User: The target is peroxiredoxin from Cardiobacteriaceae.

Target sequence: MWHNNRPSSQLRSFMAEKLVIIILNSSPDQSSELVEPIYHATIAASMEYQVEVIFAGRAGELAIRGIANKIHSQRKADETIYDLIKEAYQSGVVFKASKFVVQKWGDNVIAEVSEVVSGGYIIGEIMNHNVTTLTY

Starting binder sequence: SQDEKIELDGEGIAVAANLYQLAQKQPPPIREETIGKLEAFAKILADDDVTPETMREGLQVLQEAVAALSS

Folding the sequences together gives this model.
Amino acid sequence: MWHNNRPSSQLRSFMAEKLVIIILNSSPDQSSELVEPIYHATIAASMEYQVEVIFAGRAGELAIRGIANKIHSQRKADETIYDLIKEAYQSGVVFKASKFVVQKWGDNVIAEVSEVVSGGYIIGEIMNHNVTTLTY
Amino acid sequence: SQDEKIELDGEGIAVAANLYQLAQKQPPPIREETIGKLEAFAKILADDDVTPETMREGLQVLQEAVAALSS
Repeated sequence: MWHNNRPSSQLRSFMAEKLVIIILNSSPDQSSELVEPIYHATIAASMEYQVEVIFAGRAGELAIRGIANKIHSQRKADETIYDLIKEAYQSGVVFKASKFVVQKWGDNVIAEVSEVVSGGYIIGEIMNHNVTTLTY
Repeated sequence: SQDEKIELDGEGIAVAANLYQLAQKQPPPIREETIGKLEAFAKILADDDVTPETMREGLQVLQEAVAALSS
């Protein structure tokens, strides 16, 4: 009977509509760890979620021009991590970099990064009830 | 240098994120105290010019958040 097969869909309505993906621990040398968060961001944006990706920590070097375009995605031929970033950007993903990134590697960031943000901003988003945060 | 600016690194962000997730699993008194310390930490770091002294203060508040989870 279909009445018994209808779990409450209201649990889905409690999910935040903004997703913040923080790329922290992924190594630029291990492209498989980079594909999932960026691809996940693209899918979420195509489903009309508000999506931000923040480059931070040691993974923050990806925000610097010349880094991501030299990392092969190993997903398909001739695809780089920068190609994935461009696809996510075209899908509406907002890219940001922590101020730590600029302090460590300089301010020559890729065009897709729209803002450089403080640690206070990042922690504020982590604690925001309207935001779902994923770290990589 | 006294004028040197520093920024929160990835390890600090990871610690804050982990503390927040752990706090959510705690009884309300512990959860509220830990989150309050994390809020204080975030406010200290909201400034555009975080100095070594300000970062030390922030890290001390973060350590207090860890201690709150132990109580």

All structures and binding effects here are computed rather than measured.

Does changing binder Ile6 to Ser, Ala16 to Met and Leu38 to Phe reduce its hold on the target?

Expert: No, the predicted hold is about the same, so the starting binder remains the baseline. Ile6 only grazes target Gln103, whereas Ser6 meets target Phe100 and Lys104, but binder Glu7 loses packing nearby. Met16 and Phe38 keep their predecessors' partners, target Ile123 and Met127.

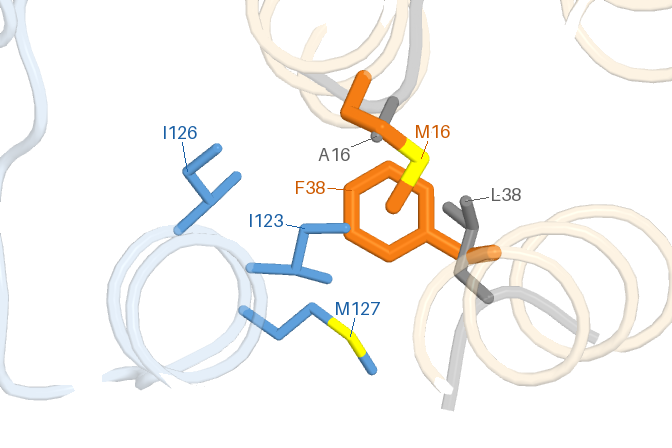
Leu38 to Phe and Ala16 to Met, with old side chains gray, new ones orange, and target Ile123, Ile126 and Met127 blue. In every panel, a dashed line is a polar contact in that particular model; only those that persist from model to model count as bonds in the text.

User: Does the design with Ile6 to Trp, Ala16 to Leu and Leu38 to Tyr hold on more tightly?

Expert: Seemingly not; its predicted grip loosens greatly, and the baseline stays. The binder cannot be placed reliably, so its new contacts are unknown. Added bulk may be responsible, but no single change can be blamed.

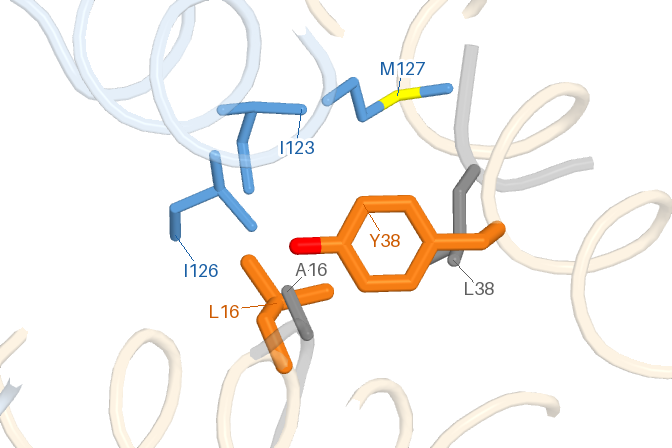
Leu38 to Tyr and Ala16 to Leu, with target Ile123, Ile126 and Met127.

User: Does Ala46 to Ser weaken or strengthen binding?

Expert: It strengthens predicted binding and joins the baseline. In the binder's second helix, Ala46 brushes target Ser118 and Gly120; serine also brushes target Tyr121. Its hydroxyl may suit nearby polar groups, though such light contacts explain little.

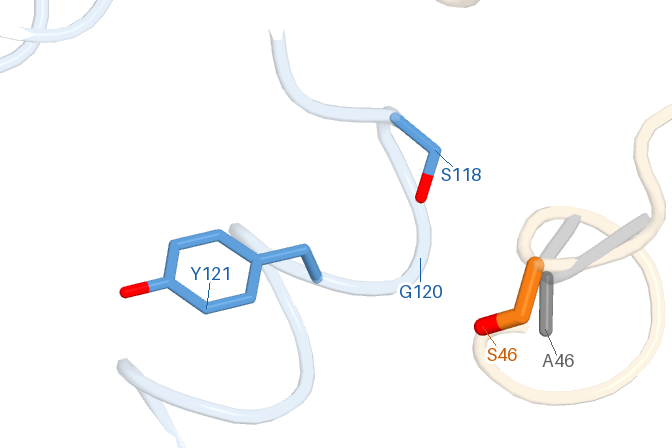
Ala46 to Ser, with target Ser118, Gly120 and Tyr121.

User: Could Tyr20 to Ser, Glu39 to Trp and Ala42 to His give a tighter hold?

Expert: No, the modelled hold stays similar, and none is kept. Ser20 gives up tyrosine's packing against target Ile126 and Met127, while Trp39 still meets that methionine. His42 adds a hydrogen bond to the backbone of target Gly120, so gains and losses may cancel.

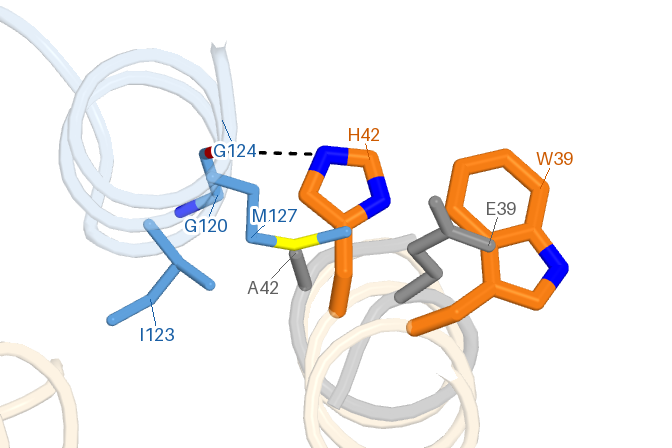
Ala42 to His and Glu39 to Trp, with target Gly120, Ile123, Gly124 and Met127.

User: Does Leu38 to Phe alone help or hurt?

Expert: It hurts predicted binding badly and is dropped. Leucine rests against target Met127, but with phenylalanine no dependable arrangement emerges. The first design tolerates this ring alongside other changes, so its effect seems to depend on context.

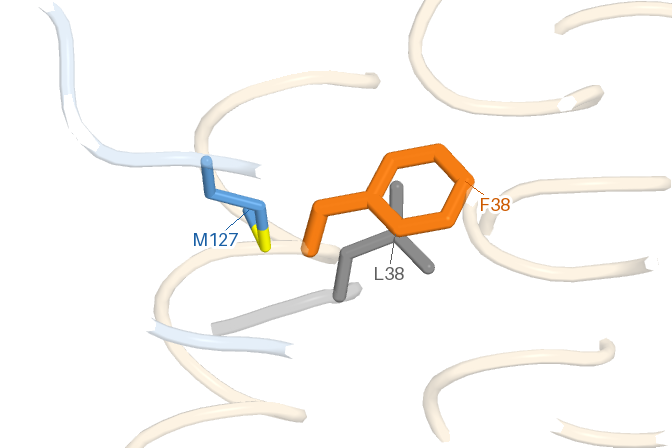
Leu38 to Phe, with target Met127.

User: Do Leu8 to His, Tyr20 to His and Leu38 to Tyr reduce the hold?

Expert: No, the predicted hold becomes much firmer, and all three enter the baseline. In the first helix, His8 gives up leucine's contacts with target Gly119 and Ile123. His20 still lies against target Ile126 and Met127, but its hydrogen bond moves from the methionine's backbone to the isoleucine's. Tyr38 stays on target Met127.

Elsewhere, binder Gln2 gains packing against target Gln103 and Lys104, and binder Asp3 forms a salt bridge with that lysine. The first helix may settle more favorably, though no change earns the credit alone.

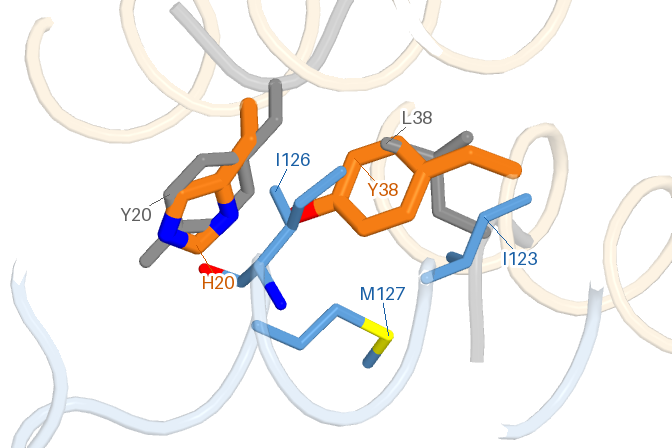
Tyr20 to His and Leu38 to Tyr, with target Ile123, Ile126 and Met127.

User: Does the His20 to Trp design hold on more tightly?

Expert: Seemingly not; its computed grip stays similar, so His20 remains. Both rings cover target Ile126 and Met127 and hydrogen-bond to the isoleucine's backbone, suggesting that the smaller ring already does the job.

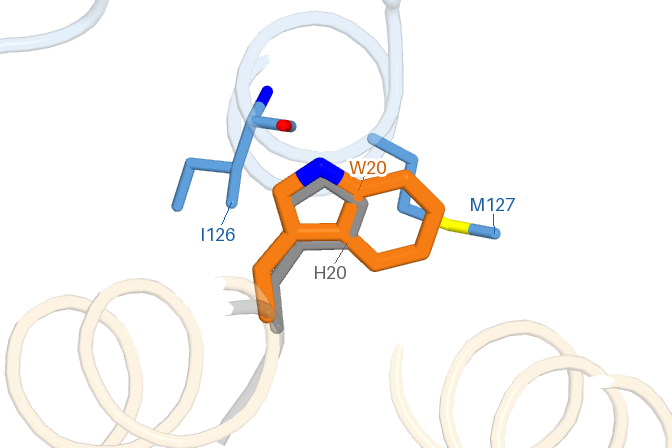
His20 to Trp, with target Ile126 and Met127.

User: Do Glu7 to Asp, Gly10 to Glu and His20 to Trp together weaken or strengthen binding?

Expert: Neither; predicted binding is steady, and the baseline stands. Glu10 turns glycine's faint contacts into packing against target Leu24, Asn25 and Gly57, plus a hydrogen bond to target Arg58's backbone. Trp20 additionally reaches target His129, but Asp7 largely withdraws from that arginine. Added contacts need not mean a net gain.

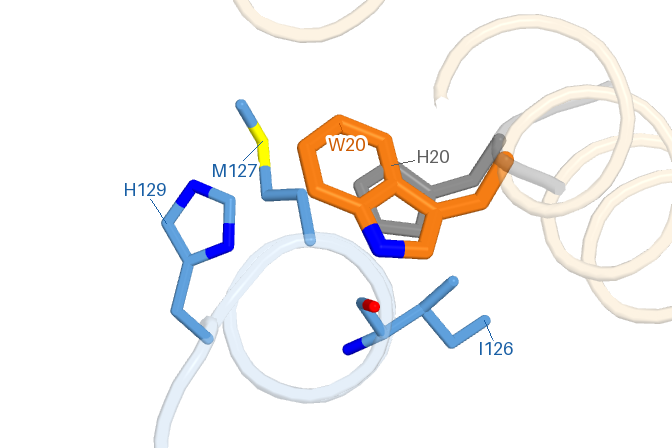
His20 to Trp, with target Ile126, Met127 and His129.

User: Could Asp47 to Ser give a tighter hold?

Expert: No, the expected hold stays similar, and Asp47 is retained. This loop residue has no stable target partner, while Ser47 hydrogen-bonds to target Lys99 through its own backbone, an interaction that needs no serine side chain.

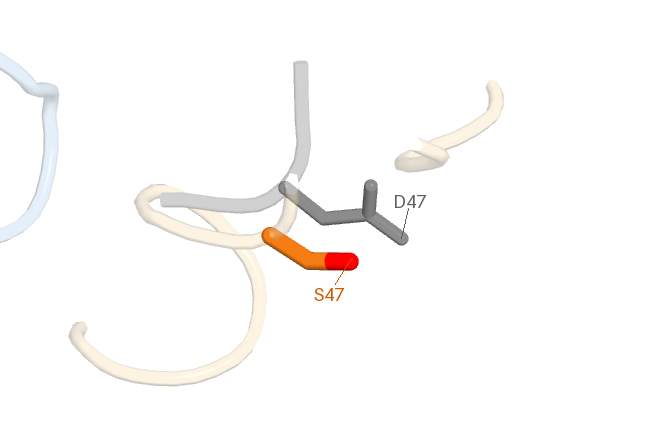
Asp47 to Ser, with no target residue near enough to draw.

User: Does Phe41 to Ser help or hurt?

Expert: It hurts greatly in the prediction, so Phe41 stays. Its ring, on the second helix, presses against target Ile123, whereas serine makes no lasting contact. A small polar group probably cannot cover this hydrophobic spot.

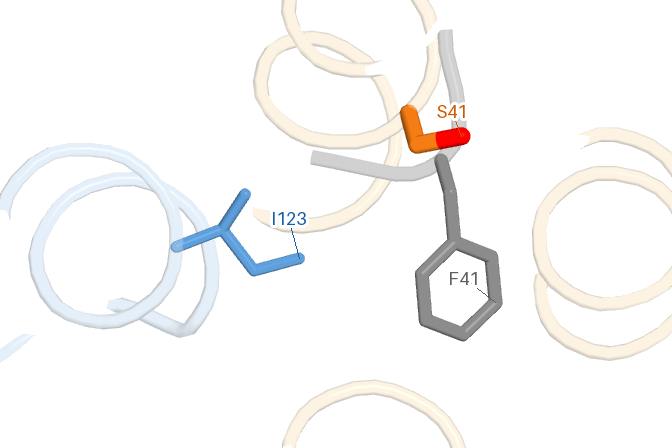
Phe41 to Ser, with target Ile123.

User: Does Asp9 to Leu reduce the hold?

Expert: Yes, the predicted hold is reduced, and the change is dropped. Both residues touch target Phe100, but leucine cannot make aspartate's hydrogen bond to target Ser98. Binder Ile6 also loses target Val101 and Trp105, suggesting that the polar link helps position the first helix.

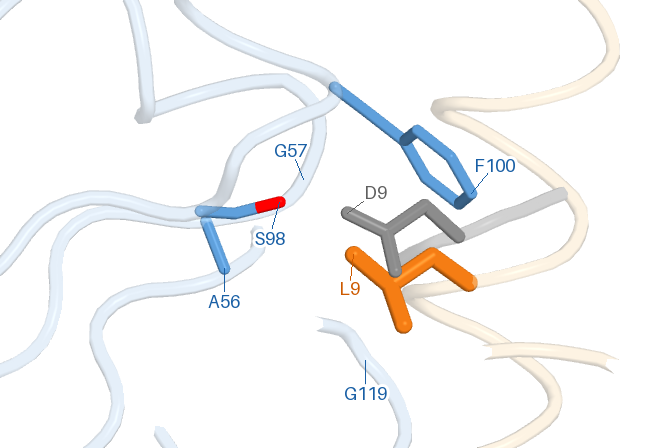
Asp9 to Leu, with target Ala56, Gly57, Ser98, Phe100 and Gly119.

User: Does the design with Gln2 to Leu, Ala14 to Gly and Asp47 to Gly hold on more tightly?

Expert: Seemingly not; its modelled grip loosens, so none is kept. Leu2 retains contact with target Gln103 and Lys104, Gly14 still skims target Leu24, and Gly47's backbone bonds to target Lys99. However, binder Asp48 loses its salt bridge to that lysine. Glycine's flexibility may contribute, but the changes are not separated.

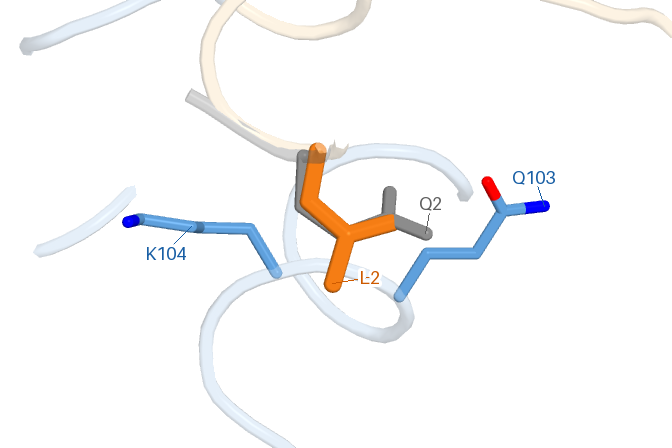
Gln2 to Leu, with target Gln103 and Lys104.

User: Does Glu7 to Asp alone weaken or strengthen binding?

Expert: Neither; computed binding is steady, and Glu7 stays. Packing against target Arg58 gives way to a salt bridge, and binder Asp3 pairs with that arginine too. Such charge pairs may barely repay the cost of shedding water.

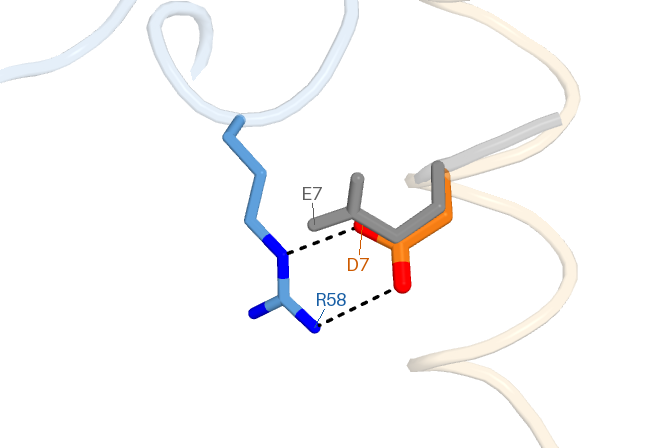
Glu7 to Asp, with target Arg58.

User: Could Lys5 to Gln give a tighter hold?

Expert: No, a looser hold is predicted, so Lys5 stays. Either residue leans from the first helix onto target Phe100, while binder Gln2 trades packing for a hydrogen bond at target Gln103. A positive charge disappears, but the contacts do not explain the loss.

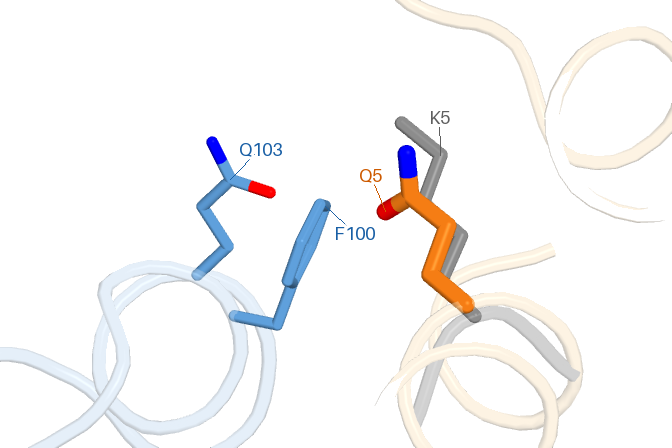
Lys5 to Gln, with target Phe100 and Gln103.

User: Does Tyr38 to Leu help or hurt?

Expert: It helps predicted binding, and the original leucine returns to the baseline. Both residues meet target Met127, but binder Leu45 now gains packing against target Ile123 and a backbone-to-backbone hydrogen bond with target Gly119. Leucine may let the second helix sit better, which suggests that the earlier large gain comes from one or both histidines.

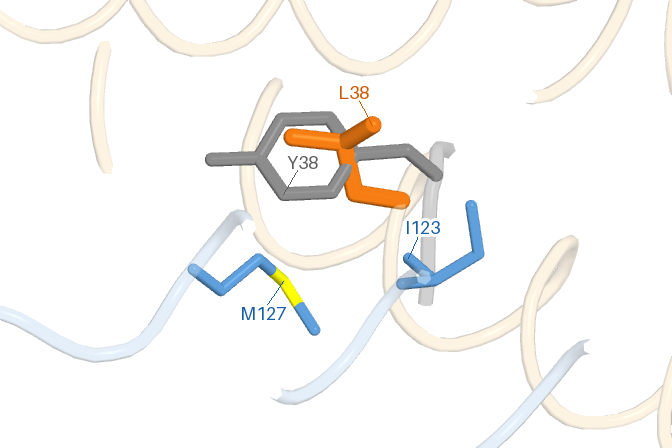
Tyr38 to Leu, with target Ile123 and Met127.

User: Do Gln2 to Ala, His20 to Phe and Pro29 to Glu reduce the hold?

Expert: No, the predicted hold is essentially unaffected, and the baseline stands. Ala2 keeps target Lys104 but loses target Gln103, and binder position 29 stays off the interface. Phe20 preserves packing against target Ile126 and Met127 without histidine's hydrogen bond, so that bond may be dispensable.

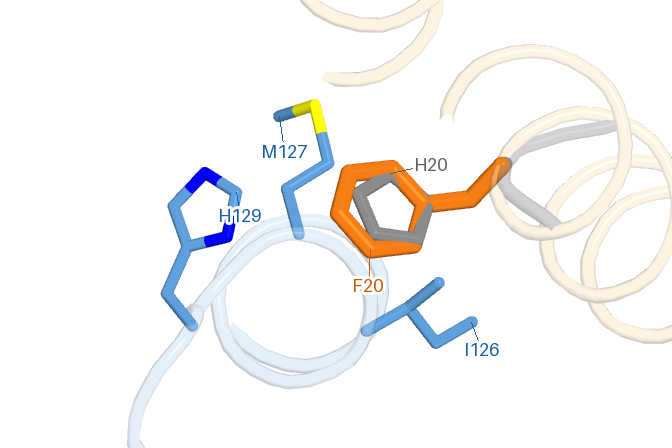
His20 to Phe, with target Ile126, Met127 and His129.

User: Does the Glu7 to Gln design hold on more tightly?

Expert: Seemingly not; its expected grip stays similar, and Glu7 remains. In this baseline, glutamate both packs against target Arg58 and forms a salt bridge with it. Neutral glutamine loses both, so the pairing seems to contribute little.

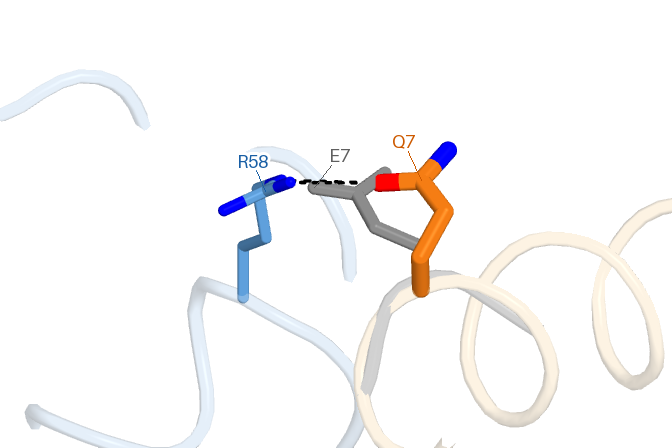
Glu7 to Gln, with target Arg58.

User: Does Asp48 to Glu weaken or strengthen binding?

Expert: Neither; predicted binding is steady, and Asp48 stays. This loop aspartate forms a salt bridge with target Lys99, and its backbone bonds to target Gln103. The longer glutamate merely rests against the lysine; the contacts do not explain why this costs so little.

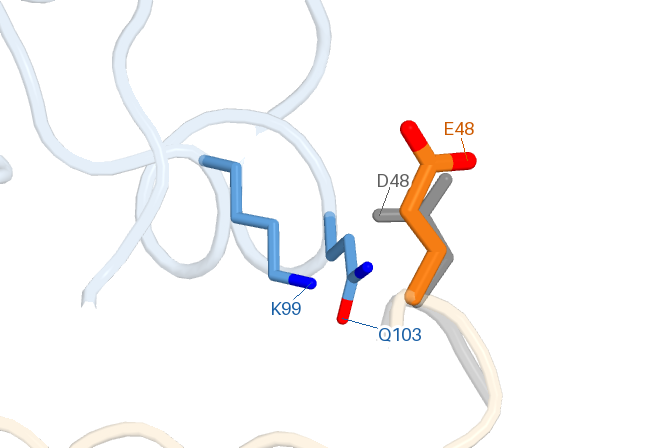
Asp48 to Glu, with target Lys99 and Gln103.

User: Which design is best overall, and what does this target want?

Expert: The best carries Leu8 to His, Tyr20 to His and Ala46 to Ser. It is predicted to bind far better than the start, with a confidently modelled interface.

Final sequence: SQDEKIEHDGEGIAVAANLHQLAQKQPPPIREETIGKLEAFAKILSDDDVTPETMREGLQVLQEAVAALSS

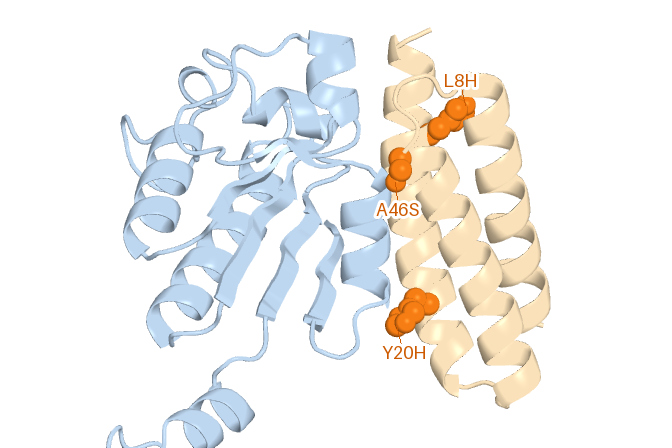
The whole final complex, with the target pale blue, the binder pale orange and side chains that differ from the start as orange spheres.

The predictions favor hydrophobic cover for target Ile123 and Met127, supplied by binder Phe41 and Leu38. Binder position 20 accepts several rings against target Ile126 and Met127, with histidines at 8 and 20 favored as a pair. Binder Ile6 and Leu45 pack around target Phe100, and binder Ile13 meets target Ile22, Leu24 and Ile122, though none of these is changed alone.

Among the binder's polar residues, the predictions favor Lys5 beside target Phe100, Asp9 bonding to target Ser98, and Ser46, which in the final model bonds to target Gly120's backbone. Charge pairing with target Arg58 appears optional. They argue against a small polar residue at binder position 41, leucine at 9, glutamine at 5 and aromatic bulk at 38.